The binder covers a largely helical surface of the Arabidopsis thaliana auxin-responsive protein SAUR78. On one side, lysines and leucines lead toward an exposed tryptophan and phenylalanine; on the other, glutamates border a patch of aromatic and aliphatic side chains.

Target sequence: MAKVGKLTKLKSAMKKWPSFAKNHHHSTSSAAVSDELSEDNNLHVVYVGQTRRPYMLRPDIISHPLFQELVDRSSSRSIEQDREIVVACEVVLFEHLLWMLKSGQEGGSVEELAEFYTY

The starting design is a two-helix minibinder of 67 residues: STEEIIRELVRRARLIARMIKQLIEFIEENRGKLSRSDIEILLKKIEEAMRLLDRTIAEIKELAANN

Every structure and binding effect described here is a computational prediction, not a measurement. Each variant is built on the best design so far, called the reference. Mutated residues are always the binder's, and the partners they contact are the target's.

In K21N/R36G/D54E, the original Lys21 rests on target Met14, Arg36 grazes Met1, and Asp54 has no steady partner. With these mutations, predicted binding holds steady, and the reference stands. Asn21 hydrogen-bonds to target Asn23 and the Ala21 backbone, and Glu54 pairs with Lys16. These polar gains may only offset packing lost at target Leu113 and Trp99.

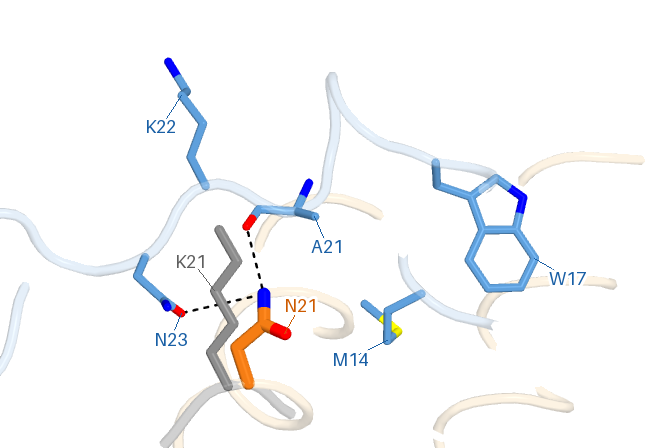
K21N near target Met14, Ala21 and Asn23, with the old side chain gray, the new one orange and target residues blue. Here and below, any dashes link polar atoms that lie close in one sampled model; a bond that most other predictions lack is treated as absent in the text.

L23F/M50I/T60I alters Leu23, which lies against target His96 and Phe116, Met50, against Leu10 and Ala13, and Ile60, against Phe20. Engineered into the reference, these mutations tighten predicted binding and are carried forward. The binder shifts, and Phe23 adds target Leu93 to the leucine's partners, while Ile50 and Thr60 make no steady contact. The larger ring plausibly fills this hydrophobic site better, although its effect is not isolated.

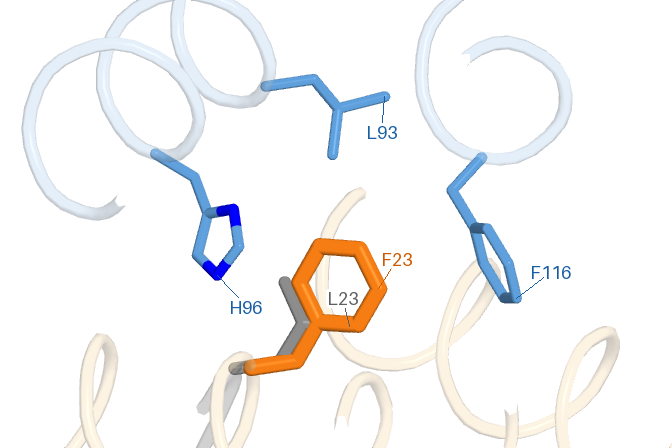
L23F beside target Leu93, His96 and Phe116.

R14Q/A17Y replaces two residues that have no steady partner in the reference. Predicted affinity increases, and both mutations are kept. In a shifted pose, Gln14 meets target Phe20, and Tyr17 spreads across Met14, Trp17, Phe20 and Ala21. Covering this nonpolar patch may explain the gain, but either mutation could be responsible.

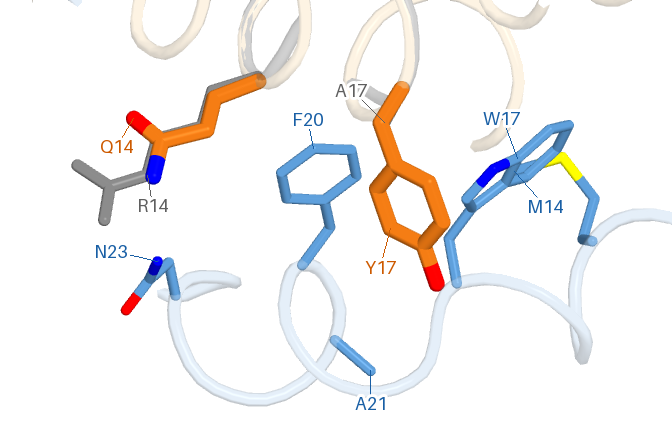
A17Y and R14Q near target Met14, Trp17 and Phe20, with the old binder laid onto the new pose.

F26G/E28Q/I57V changes Phe26, seated on target Glu95, His96 and Trp99, Glu28, paired with Lys11, and Ile57, on Trp17 and Phe20. In this variant, the modelled bond with the target is far weaker than in the reference, which stays. The binder moves, Gly26 only brushes target Trp17, and Gln28 and Val57 lack steady contacts. Losing an aromatic ring, a salt bridge and aliphatic packing together probably removes too much support.

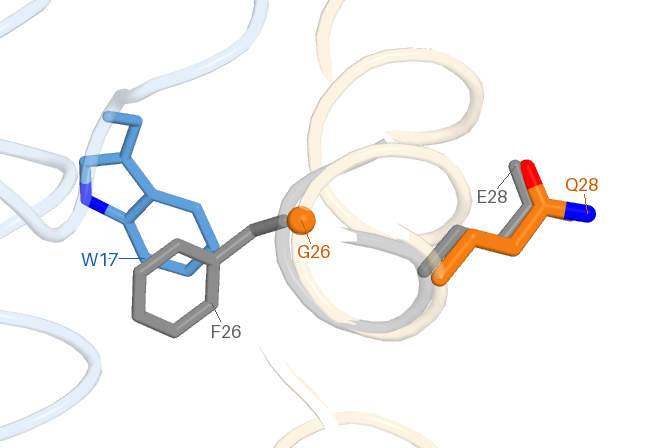
F26G and E28Q with target Trp17, the old binder superposed on the new pose.

F23L/F26Y/N30F exchanges Phe23 and Phe26, both against target His96, and Asn30, at the fringe of Trp99. With these mutations, predicted binding weakens, and they are dropped. Phe30 gains packing on target Trp99, but Leu23 loses Leu93 and Tyr26 loses Glu95. The result is consistent with a preference for phenylalanine at binder position 23, 26 or both.

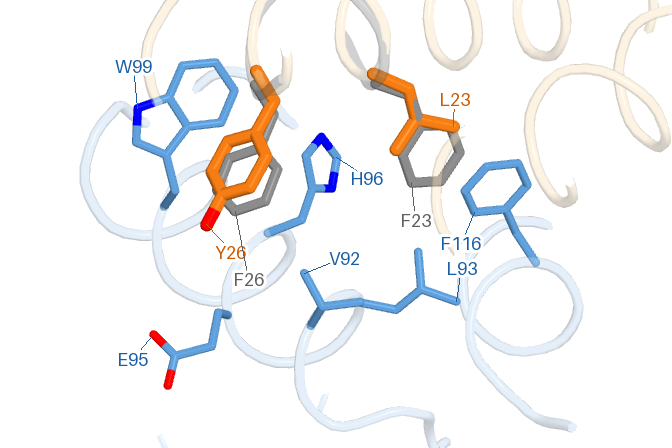
F26Y and F23L around target Leu93, Glu95, His96 and Trp99.

In L15V/Y17S/E25M, the outgoing Leu15 contacts target Glu112 and Leu113, Tyr17 the patch around Trp17, and Glu25 the ring of Trp99. Introduced together, the mutations preserve computed binding, leaving the reference unchanged. Val15 meets target Gly108, Met25 keeps Trp99, and Ser17 has no steady partner. New contacts in a shifted pose may compensate, so the tyrosine appears replaceable.

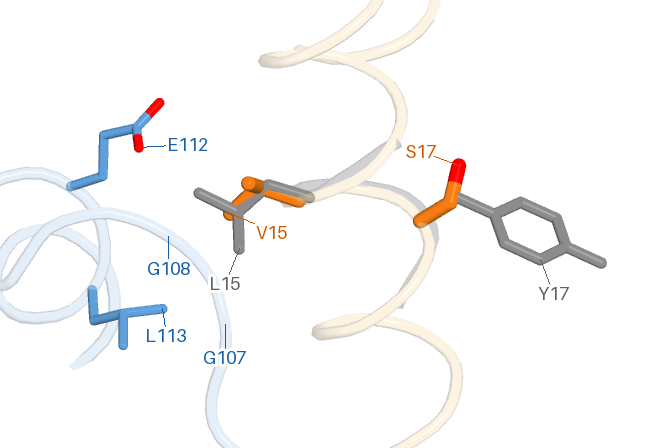
L15V and Y17S with target Gly108, Glu112 and Leu113, the old binder laid onto the new pose.

M19L/N30M/L43F replaces Met19, nestled among target Met100, Leu113, Phe116 and Tyr117, Asn30, near Trp99, and Leu43, on Lys6 and Leu7. Predicted affinity decreases, and the reference is retained. Leu19 keeps only target Leu113 and Phe116, Met30 reaches Trp99, and Phe43 lies on Leu10 and Met14 as the binder shifts. The branched leucine may lack reach, or the bulkier Phe43 may displace the binder.

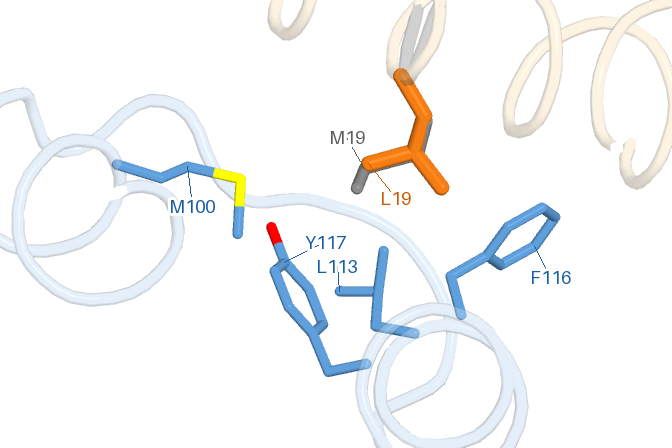
M19L among target Met100, Leu113, Phe116 and Tyr117, the old binder superposed on the new pose.

Q22L/E29Q/R36G alters Gln22, on target Met100, Glu29, hydrogen-bonded to Trp99, and Arg36, close to the like-charged Lys3. The predicted bond with the target is slightly stronger, and this variant becomes the reference. Leu22 spans target Trp99, Met100 and Gln105, Gln29 keeps the hydrogen bond, and Gly36 scarcely reaches Lys3. Broader nonpolar packing and reduced repulsion may both help, though R36G brought no net gain in its earlier combination.

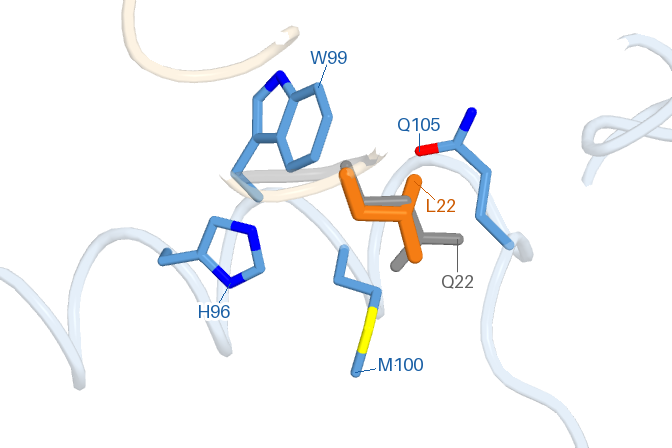
Q22L beside target His96, Trp99, Met100 and Gln105.

A13V/M19W/D54W enlarges Ala13, on target Phe20, Met19, in its hydrophobic cluster, and Asp54, which now pairs with Lys16 and touches Trp17. With these mutations, predicted binding weakens sharply, and none is kept. Val13 retains target Phe20, but Trp19 loses Met100 and Trp54 gives up the salt bridge. An indole may be too bulky at position 19, and the lost charge pair could add to the cost.

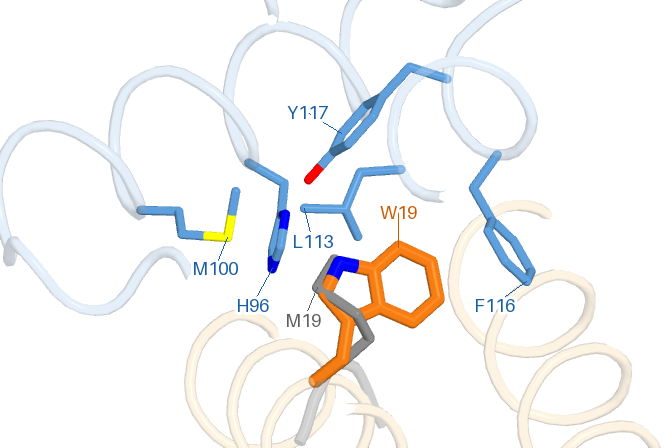
M19W among target Met100, Leu113, Phe116 and Tyr117.

V10E/A49L changes Val10, currently without a steady partner, and Ala49, just within reach of target Phe116. Built into the reference, the pair preserves predicted binding and is not adopted. Glu10 finds no partner, while Leu49 settles on target Phe116. Binder Phe23 and Ile16 lose that same ring, suggesting that packing is merely redistributed.

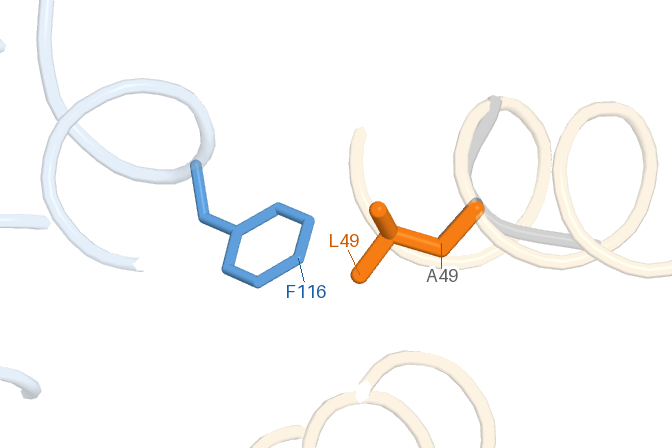
A49L beside target Phe116.

Y17Q/I24W/I39M/E40L replaces Tyr17, on the target's Trp17 patch, Ile24, on Leu7 and Lys11, and Ile39 and Glu40, which respectively touch and skim Lys3. Computed affinity is maintained, and the reference stays. The pose shifts, and none of the new side chains holds a steady contact. The contacts do not explain this tolerance.

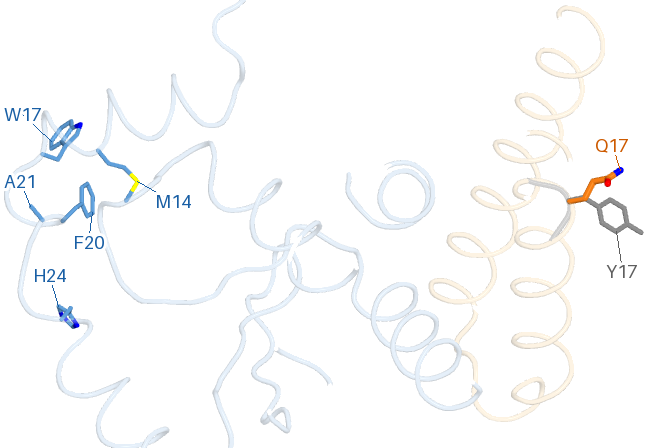
Y17Q near target Met14, Trp17, Phe20 and Ala21.

In N30F/R31F/E40D/L53G, the original Asn30, Arg31 and Glu40 make only glancing contact, with target Trp99, Val4 and Leu7, and Lys3 respectively, while Leu53 rests on Trp17. The modelled bond with the target is slightly stronger, and all four mutations are carried forward. Phe30 lies on target Trp99, Phe31 covers Val4, and Asp40 forms a salt bridge with Lys3. These gains may narrowly outweigh the packing that Gly53 surrenders.

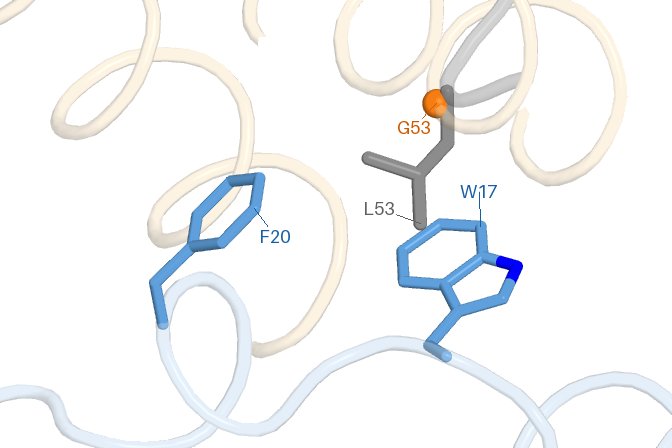
L53G beside target Trp17 and Phe20.

A13L/I16F/R18Y alters Ala13, grazing target Trp17 and Ala21, Ile16, on Trp17, and Arg18, hydrogen-bonded to His24 and the Gly107 backbone. With these mutations, predicted binding holds steady, and the reference is unchanged. Leu13 covers target Trp17, Phe20 and Ala21, Phe16 adds Phe116, and Tyr18 hydrogen-bonds to Gln105. Loss of the salt bridge between binder Arg12 and target Glu112 may offset the extra packing.

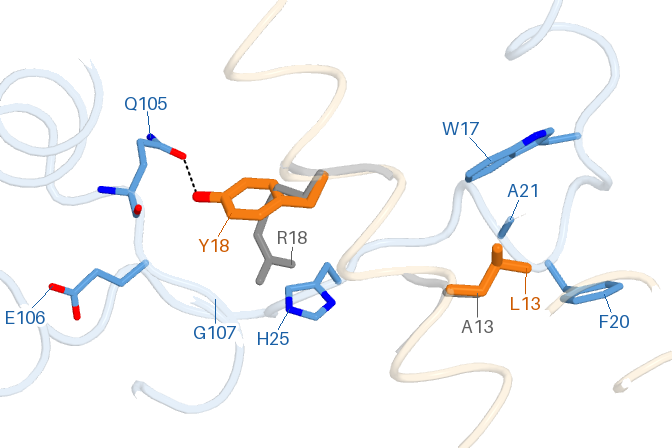
R18Y and A13L near target Trp17, Phe20, His25 and Gln105.

V10I/G53A/T60I changes Val10 and Thr60, both on target Phe20, and Gly53, at the edge of Trp17. Placed in the reference, the mutations preserve predicted binding and are set aside. Both isoleucines stay on target Phe20, and Ala53 meets Trp17. Binder Ile57 and Lys61 lose Phe20, so the added carbon seems to trade one contact for another.

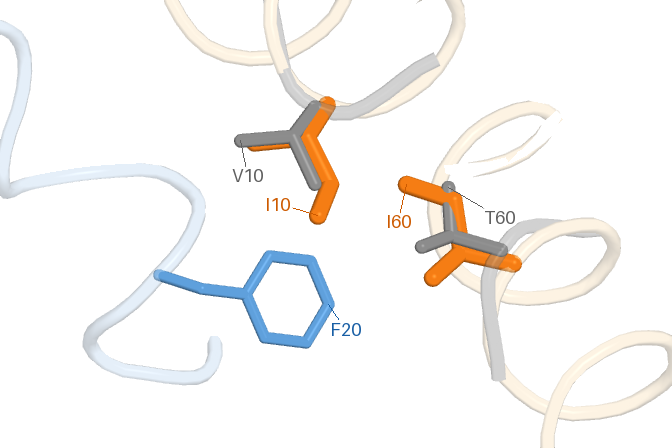
V10I and T60I beside target Phe20.

M19Q/L22Y replaces Met19, among target Met100, Leu113, Phe116 and Tyr117, and Leu22, on Trp99, Met100 and Gln105. Predicted affinity is maintained, and the reference stands. Gln19 touches target Phe116 and hydrogen-bonds to Tyr117, while Tyr22 keeps Met100. Glutamine is unbranched and flexible like methionine, which may explain why this variant fares better than those with leucine or tryptophan there.

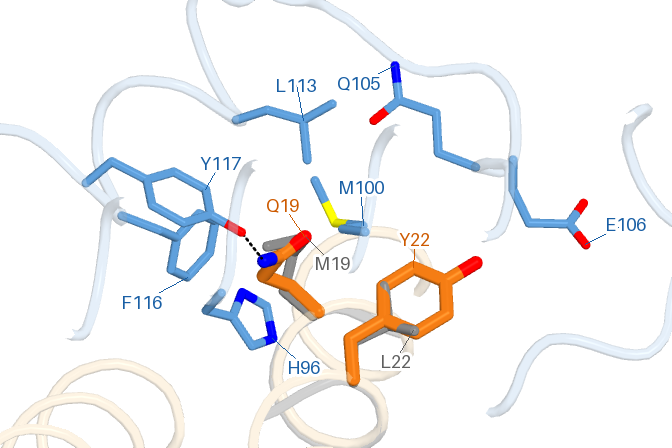
M19Q and L22Y among target His96, Met100, Phe116 and Tyr117.

Q29W/I46F/T60W enlarges Gln29, now only brushing target Trp99, Ile46, on Leu10, and Thr60, on Phe20. In this variant, the predicted bond with the target is far weaker, and the mutations are discarded. Trp29 has no steady partner, Trp60 stays on target Phe20, and Phe46 extends across Leu7, Leu10, Lys11 and Met14. Binder Ile24 loses target Leu7, hinting at crowding, though no single mutation can be blamed.

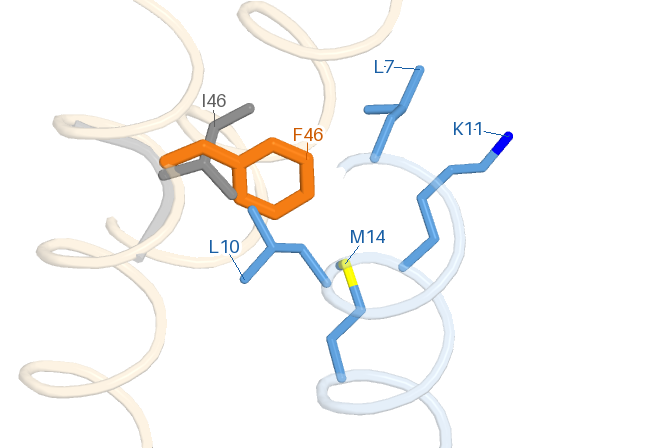
I46F among target Leu7, Leu10, Lys11 and Met14.

The best design combines L23F/M50I/I60T, R14Q/A17Y, Q22L/E29Q/R36G and N30F/R31F/E40D/L53G. It is predicted to bind far better than the starting design, through a confidently modelled interface.

Its sequence: STEEIIRELVRRAQLIYRMIKLFIEFIEQFFGKLSGSDIDILLKKIEEAIRLGDRTIAETKELAANN

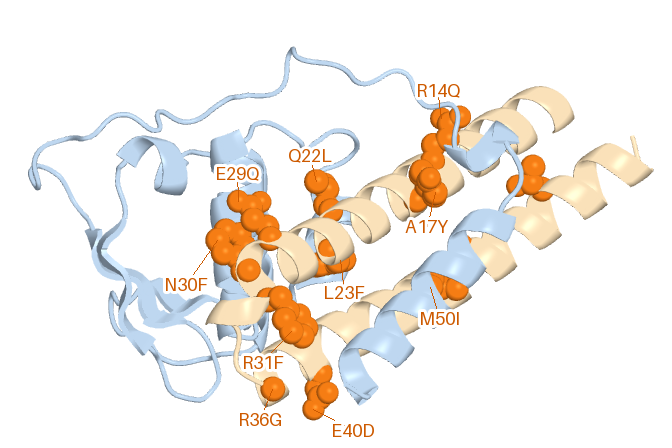
The final complex, with the target pale blue, the binder pale orange and side chains that differ from the start as orange spheres.

The predictions favor a binder whose first helix lays a hydrophobic face over target Leu93, His96, Trp99, Met100 and Phe116. Phenylalanine suits binder positions 23 and 26, a flexible, unbranched methionine or glutamine suits 19, and leucine suits 22, where tyrosine is also tolerated. Binder Gln14 and Tyr17 cover the region around target Trp17 and Phe20, although the tyrosine can be lost when the pose adjusts. At the margins, phenylalanines at 30 and 31 accompany a slight gain, and charges are mostly complementary: binder Glu28, Asp40 and Glu47 face target lysines, while Arg11 and Arg12 face Glu112.

Because the mutations come in groups, these preferences remain inferences. The predictions disfavor stripping binder positions 26, 28 and 57 of their contacts together, combinations with leucine or tryptophan at 19, and large aromatics placed together at 29, 46 and 60. Added bulk often brings no predicted gain when it displaces contacts the binder already makes.